# Swaps in a minibinder against a fungal RNase III domain-containing protein

A phenylalanine projects from a strand of the target, an RNase III domain-containing protein from Pleosporaceae, toward the helices of a 94-residue minibinder. Nothing here is measured: every structure and every effect on binding comes from a model.

Target sequence: MSLSFTSQVLEIEAIVDYVFSKKRLAAEAAQMAAPQIAFVEDNAFKVLYNNKRLAILGEAVLARELCSAWFRMRGSHDDALSPAQWTQLRNDLISNDALAHRGYTVGIDQVIITASSTPTVSPKMVAATFGAIIGAVHEDGGDAAVHKVMQHLGFFDHALLTVTSLFFHSHPQHEQRLVMH

Starting binder: MSEKEKRLAEALRKLIEAAEEADKSGITDLSPEEEEFIKAVLDEHGVGIDELSKSQKSMLLVVAKDAIEEGRKFKIEFFKEKDGDILIIVEIIN

Structure prediction before any mutation:
């Protein structure tokens, strides 16, 4: 079943909780089919291409945002996360398997426009499309938009990235007044 | 890529070329049927002709000609983007 351009864009926006300024980017992020859509943008005639380039961009964007979160994470004793913990975060959150699992959970498999020769959605396609959607958010709204989308999708809920994991071994009486659950 | 996908991609390329030529020339004649097609599409989507750029009008013109003269089927959508621009989306169905 084929979604209209409008319905597909609205579904993507609902998944990520972000309203695109350039709707083309949302639609392109989901396209794995051969081009069959033309559009007029900035007085130029363009074709909606597949999501491969956006997926490459999004993979880099996801890694950068997660790495920044890992780098900046500090506890009440100024403890930095280790490189081994970076490897853990990357594998848990942005590996192809992790992106595919989250993608199926949030419904990204339902928005992919497949080629007629490859009508069944695979985990690799879900992971790539997840990346492409993040790449589209980055191109549309920059780093701030990406951070909010990743937060909405639960990327920063990992135990290594939460302040609450540090709560129980700090000086309890005074610091508890300052710590949110 | 399937033969259907190859034919649609070629049709899309030709549509783009025709739209670019129409935009460059600036002069086209429309049959009454082509004019009614454009009016119906615009009315369906609540878009006024005066809201469209020259290039957007050129795209609609070539789509209308292809639909009426060649019988090609299209799906046409309009988005008003946050910056006020209108995005016209044309999908070739067959």

That phenylalanine is the target's Phe45, and the binder's first and third helices meet over it. The binder's second strand pairs with the target backbone at Gln36, Ala38 and Val40, while its first strand lies against target Phe5, Thr6 and Lys23. Each trial makes swaps in the running best, initially the starting binder, and is compared with it.

## Trial 1: L8Y, A19P, K75L, E77A

What follows from changing the first helix and first strand together?

Prediction: The swaps are severely damaging, and the model cannot place the binder reliably. Binder Glu77 normally hydrogen-bonds to target Phe5 and Thr6, which an alanine side chain cannot do. Pro19 may also disrupt the helix beside target Phe45. Neither cause is isolated.

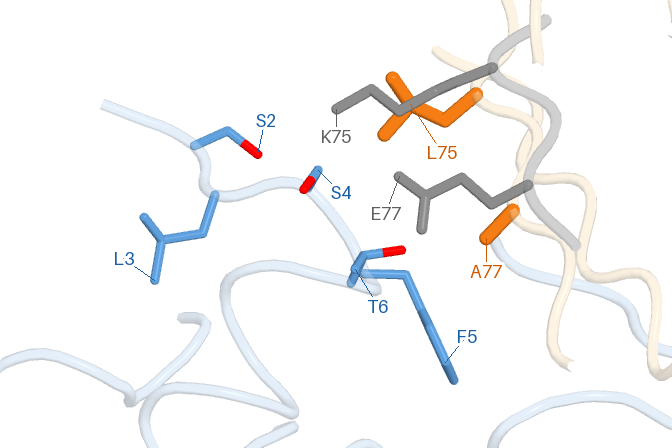
E77A and K75L near target Ser4, Phe5 and Thr6, overlaid on the earlier pose, with old side chains gray, new ones orange and target residues blue. Here and below, any dashes link polar atoms that lie close in one sampled model; the description keeps to bonds found in a majority of the models.

## Trial 2: L8G

What happens when a first-helix leucine loses its side chain?

Prediction: The swap is tolerated, and the running best stands. Binder Leu8 rests against target Gln36, whereas glycine makes no lasting contact, so this bit of packing seems to contribute little.

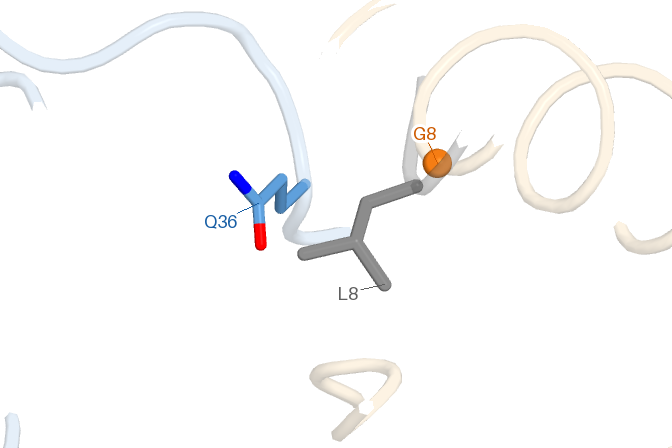
L8G beside target Gln36.

## Trial 3: L8F, E20Q, M59S, I86L

How do swaps across two helices and the second strand fare?

Prediction: They greatly destabilize the complex, leaving its arrangement uncertain. Binder Met59 covers target Val40 and Phe45, and small, polar serine would probably expose them. The accompanying swaps, including E20Q beside target Phe45, may share the blame.

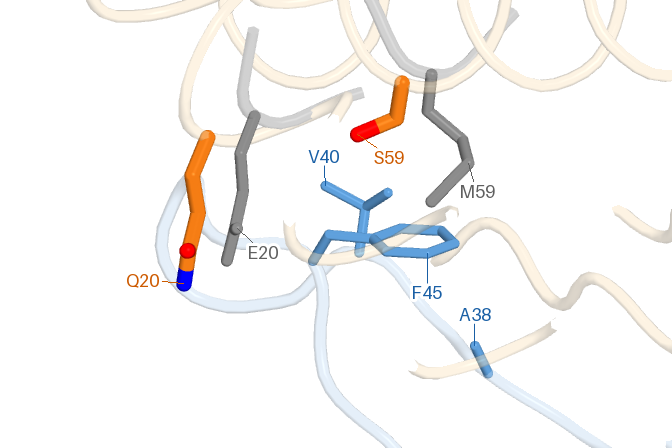
M59S and E20Q near target Ala38, Val40 and Phe45.

## Trial 4: L12N, E20L, D23E, K82V

What comes of reworking the first helix and the loop between the strands?

Prediction: The set is expected to weaken binding. Binder Asn12 gains a hydrogen bond to the backbone of target Ala38 but gives up leucine's contacts with target Pro35 and Val47. Binder Glu23 only grazes target Phe45, Val82 loses lysine's bond to the backbone of target Val19, and Ile92 unpairs from target Gln36. The gains apparently fail to cover these losses.

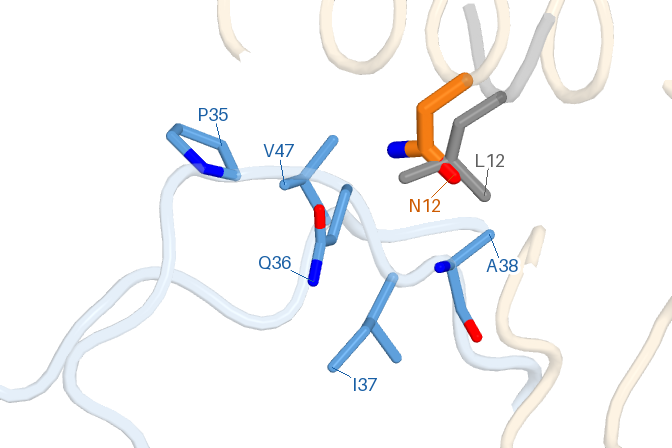
L12N among target Pro35, Gln36, Ile37, Ala38 and Val47.

## Trial 5: L12Q, K82S, L87V, V90E

What if most of the incoming side chains are polar?

Prediction: The result is highly damaging, with no dependable binding mode. Binder Gln12 would put an amide against hydrophobic target Ala38 and Val47, and Glu90 would add charge where the strands pair. Either could be costly, as could shortening binder Leu87 beside target Phe39.

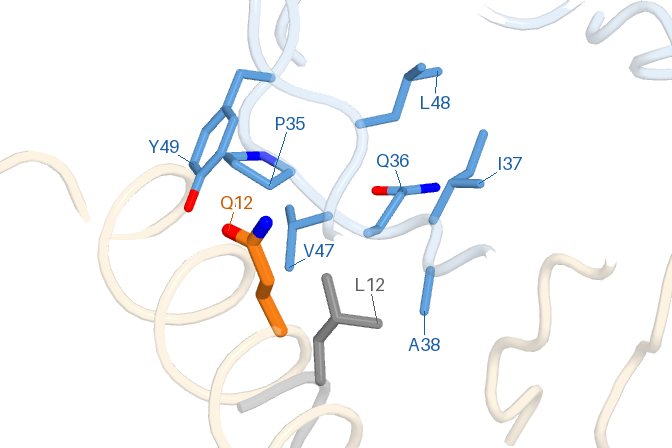
L12Q near target Ile37, Ala38 and Val47, overlaid on the earlier pose.

## Trial 6: I88L

Does moving a side-chain branch on the second strand matter?

Prediction: The swap stabilizes the complex and becomes part of the running best. Binder Leu88 keeps the backbone hydrogen bond to target Val40 and now nestles against that residue too. Leucine branches farther from the backbone than isoleucine, which plausibly improves the fit. Binder Ser53 and Ser55 also gain bonds to the backbone of target Asp42, while Ile16 slips off target Phe45.

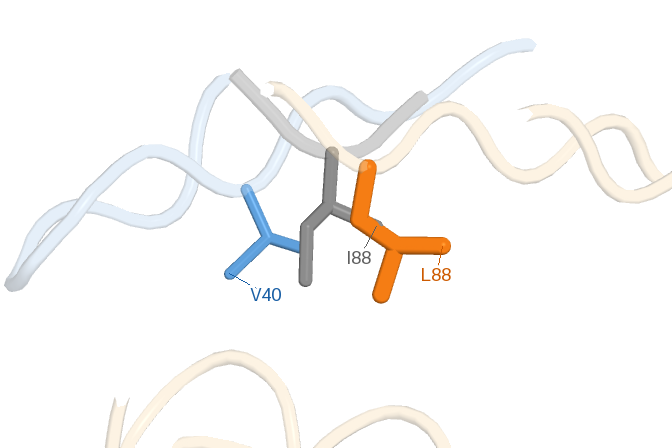
I88L beside target Val40.

## Trial 7: E20A, Q56R, E81F, V90I

What is the effect of removing two acids, adding an arginine and enlarging a valine?

Prediction: Modelled binding weakens sharply. Binder Arg56 still touches target Val40 but lacks glutamine's hydrogen bond to its backbone, and Ser53 loses hold of target Asp42. Binder Phe81 settles against target Lys23, while Ala20 and Ile90 keep their predecessors' contacts. The lost bonds may contribute, though they hardly explain so large a drop.

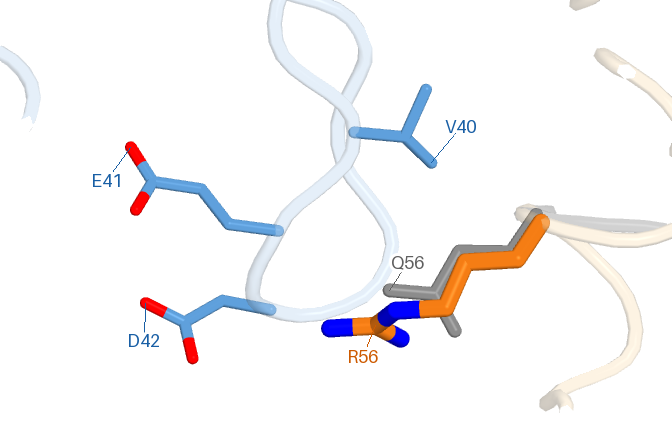
Q56R near target Val40, Glu41 and Asp42.

## Trial 8: Q56M, L88Y, I89L, I92K

How does the binder respond to changes in its third helix and along its second strand?

Prediction: The complex is strongly destabilized, and no trustworthy structure emerges. Binder Tyr88 may be too bulky for the space beside target Val40, and Met56 cannot reproduce glutamine's hydrogen bond there. The other swaps also alter the pairing strand, so the cause stays open.

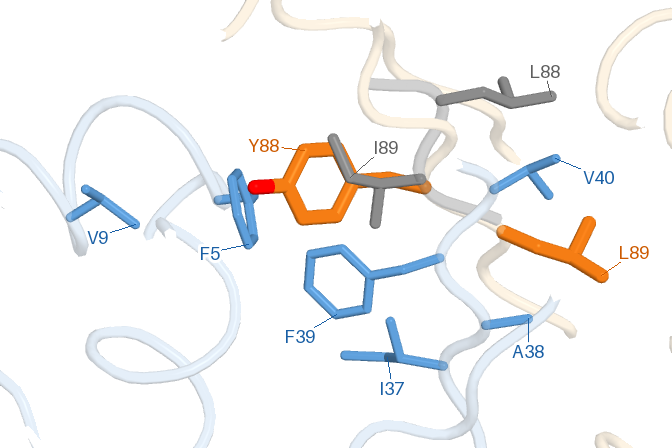
L88Y and I89L near target Phe5, Phe39 and Val40, overlaid on the earlier pose.

## Trial 9: S55A

What happens without this hydroxyl on the third helix?

Prediction: Its removal is tolerated, though not carried forward. Binder Ala55 loses serine's bond to the backbone of target Asp42 but still touches target Asn43 and Phe45. That bond appears dispensable.

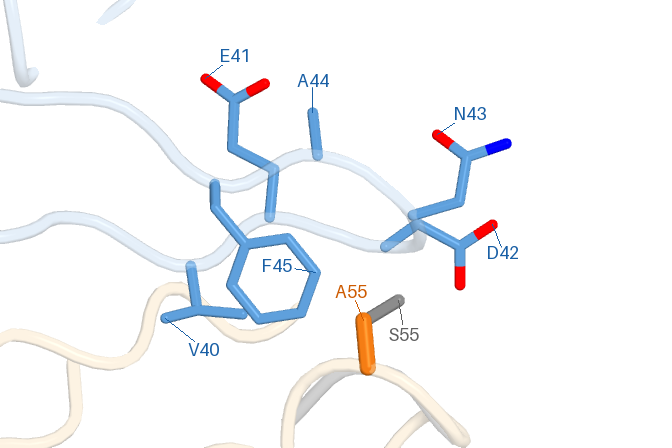
S55A near target Asp42, Asn43 and Phe45.

## Trial 10: S53N, F79E, L88Y, V90I

What results from changing a loop and both strands?

Prediction: These swaps are very damaging, and the binder's position becomes unclear. Binder Phe79 lies against target Phe5, Thr6 and Lys23. Glutamate might suit the lysine but would be a poor partner for the aromatic ring. Tyr88 is again a suspect beside target Val40.

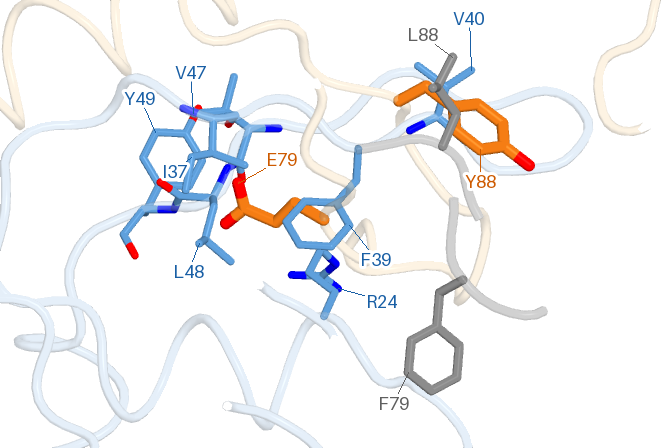
F79E and L88Y with target Arg24, Phe39 and Val40, overlaid on the earlier pose.

## Trial 11: Q56F, M59L

How does a more hydrophobic third helix perform?

Prediction: The pair is expected to weaken binding. Binder Leu59 keeps methionine's contacts with target Val40 and Phe45, but Phe56 cannot hydrogen-bond to the Val40 backbone. Binder Ser53 and Ser55 also release target Asp42, despite gains elsewhere. As in trials 7 and 8, losing Gln56 accompanies a worse result, though never as the only change.

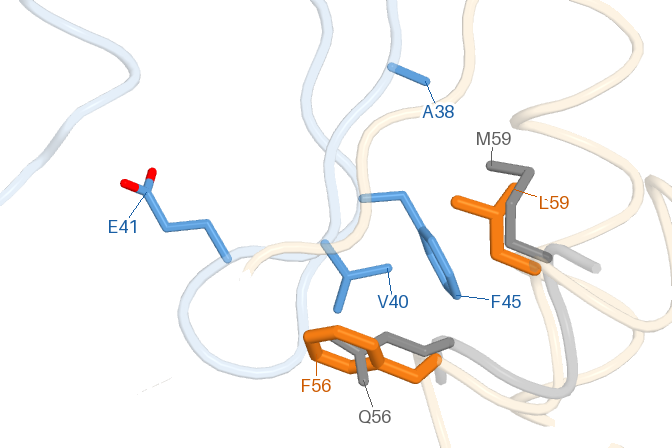
M59L and Q56F near target Ala38, Val40 and Phe45.

## Trial 12: I16F

What does an aromatic ring do at this first-helix position?

Prediction: This swap alone greatly destabilizes the complex, which the model can no longer assemble with confidence. Binder Ile16 sits against target Ala38, close to Phe45 and Val47. A larger, rigid ring probably does not fit there, however hydrophobic it is.

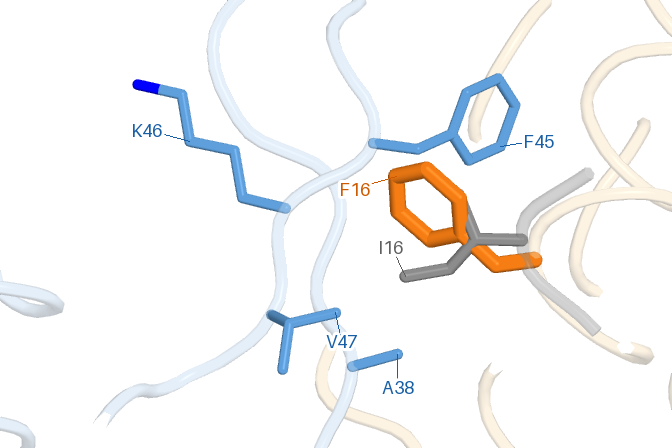
I16F among target Ala38, Phe45, Lys46 and Val47.

## Trial 13: A19G, D23F, S53T, F79I

What happens when the binder gains a ring in one place and loses one in another?

Prediction: The combination is advantageous, and all of it enters the running best. Binder Phe23 replaces a charge with an aromatic partner for target Phe45. Gly19 scarcely reaches that ring, while Ile16 now contacts target Phe45, Lys46 and Val47. Binder Ile79 preserves the contacts with target Phe5, Thr6 and Lys23, and Thr53 lets go of target Asp42. Better packing around Phe45 is a plausible reason, but no swap can be credited alone.

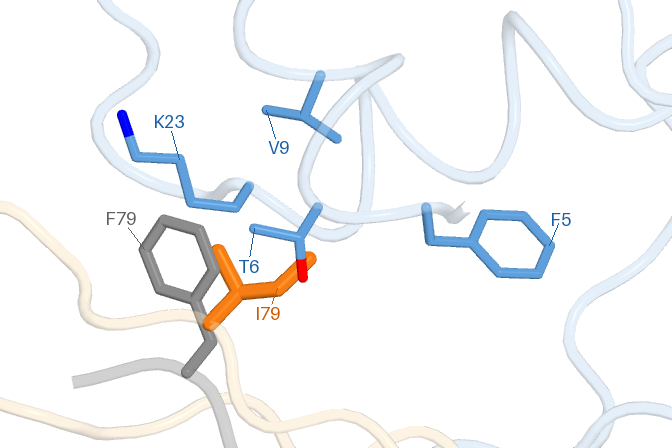
F79I near target Phe5, Thr6, Val9 and Lys23.

## Trial 14: K24R, E81N

What follows from exchanging a base on the first helix and neutralizing an acid on the first strand?

Prediction: The pair is expected to strengthen binding, and both swaps join the running best. Binder Glu81 sits near the like charge of target Glu41. Asn81 hydrogen-bonds to it instead and keeps the bond to the backbone of target Lys23, although binder Lys82 loses its bond to target Val19. Position 24 of the binder makes no lasting contact either way, so E81N is the likelier contributor, though it is not tested alone.

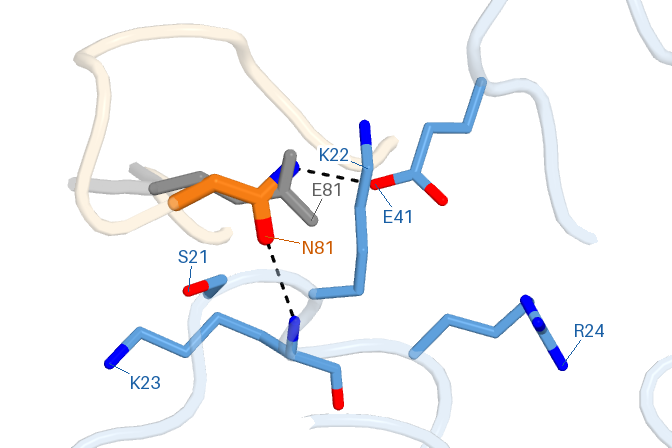
E81N near target Lys23, Arg24 and Glu41.

## Trial 15: S55H, N81R, L87M, I92Q

How do larger or more polar side chains fare in the third helix and strands?

Prediction: They prove severely damaging, with no reliable docked structure. Binder Arg81 could attract target Glu41, but it would also approach the positive target Lys23 and Arg24. His55 may crowd target Asn43 and Phe45, and Met87 may fit target Phe39 less well than leucine.

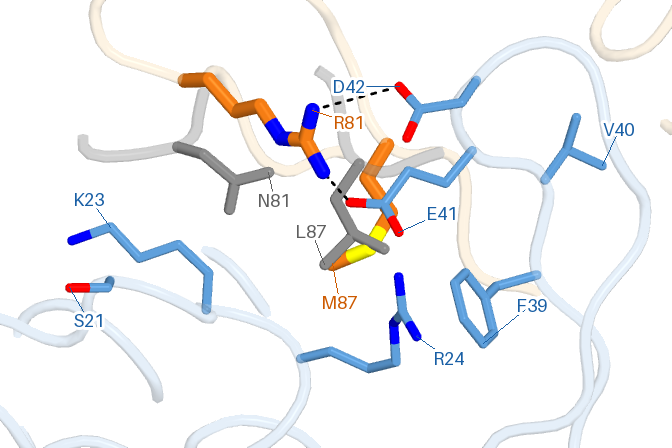
L87M and N81R near target Lys23, Arg24, Phe39 and Glu41.

## Trial 16: K54P

What does proline do at the start of the third helix?

Prediction: It is tolerated, and the running best is unchanged. Neither lysine nor proline keeps contact with the target here, and a helix's first turn often accommodates proline.

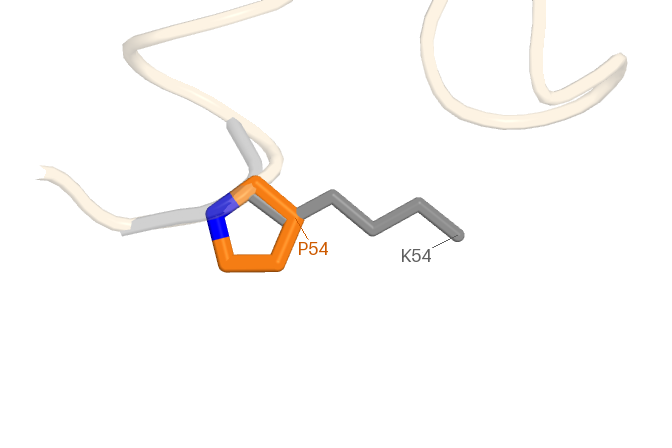
K54P, with no target residue close enough to draw.

## Trial 17: E20M, F23W, K82W, L88Y

What comes of introducing a methionine and several large rings?

Prediction: The complex is heavily destabilized and its geometry unresolved. Binder Trp23 might crowd target Phe45, and Trp82 might crowd target Val19 and Ser21. Every variant with Tyr88 fares this badly, but each carries other swaps.

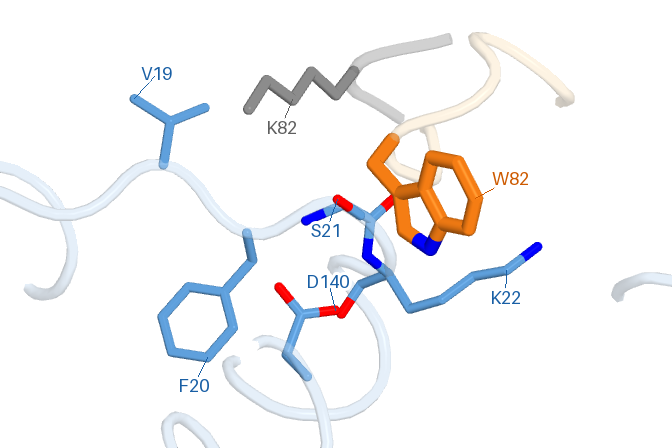
K82W near target Val19, Phe20 and Ser21, overlaid on the earlier pose.

## Trial 18: L12M, I16D, L88V, I89K

What happens when charges join hydrophobic swaps in the first helix and second strand?

Prediction: Binding is expected to weaken greatly, and the model finds no convincing placement. Binder Asp16 would bury a charge among target Ala38, Phe45 and Val47, and Lys89 would bring another to target Phe5. Shorter Val88 may also lose leucine's fit against target Val40.

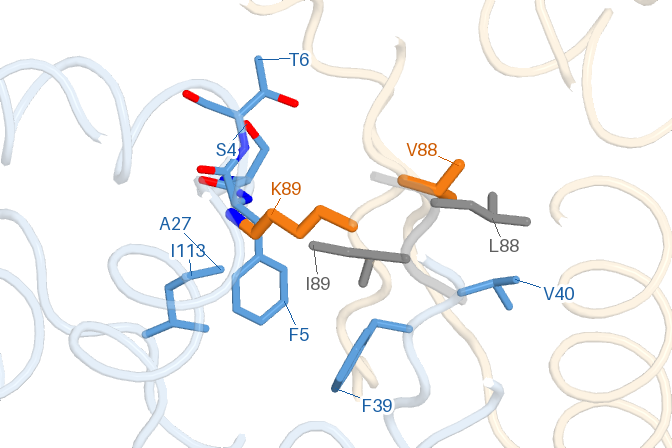
I89K and L88V near target Phe5, Phe39 and Val40, overlaid on the earlier pose.

## The overall best

The design from trial 14 is the best, carrying A19G, K24R, D23F, S53T, F79I, E81N and I88L. It is predicted to bind far more strongly than the start, with a confidently modelled interface.

Final binder: MSEKEKRLAEALRKLIEAGEEAFRSGITDLSPEEEEFIKAVLDEHGVGIDELTKSQKSMLLVVAKDAIEEGRKFKIEFIKNKDGDILLIVEIIN

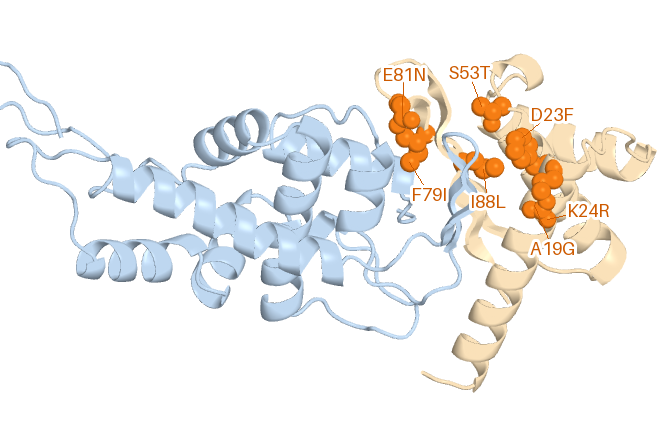
The final complex, with the target pale blue, the binder pale orange and side chains that differ from the start as orange spheres.

## What this target wants

The predictions favor a binder strand paired with target Gln36, Ala38 and Val40 through binder positions 92, 90 and 88. Leucine at 88 is the one gain traced to a single swap.

Around target Ala38, Val40, Phe45 and Val47, they favor fitted hydrophobic side chains: binder Leu12, Ile16, Phe23 and Met59, with Gln56 supplying a hydrogen bond. Target Phe5 is covered by binder Ile79 and Ile89, beside the hydrogen bonds of Glu77, and target Phe39 by binder Leu87. Near target Glu41, a neutral amide at binder position 81 appears preferable to an acid. These preferences rest on contacts and mostly on combined swaps.

Binder positions 8, 54 and 55 each tolerate the single swap tried. The predictions argue most directly against phenylalanine at 16 and, less certainly, against tyrosine at 88, losing Gln56, or placing polar and charged groups on the target's hydrophobic patches.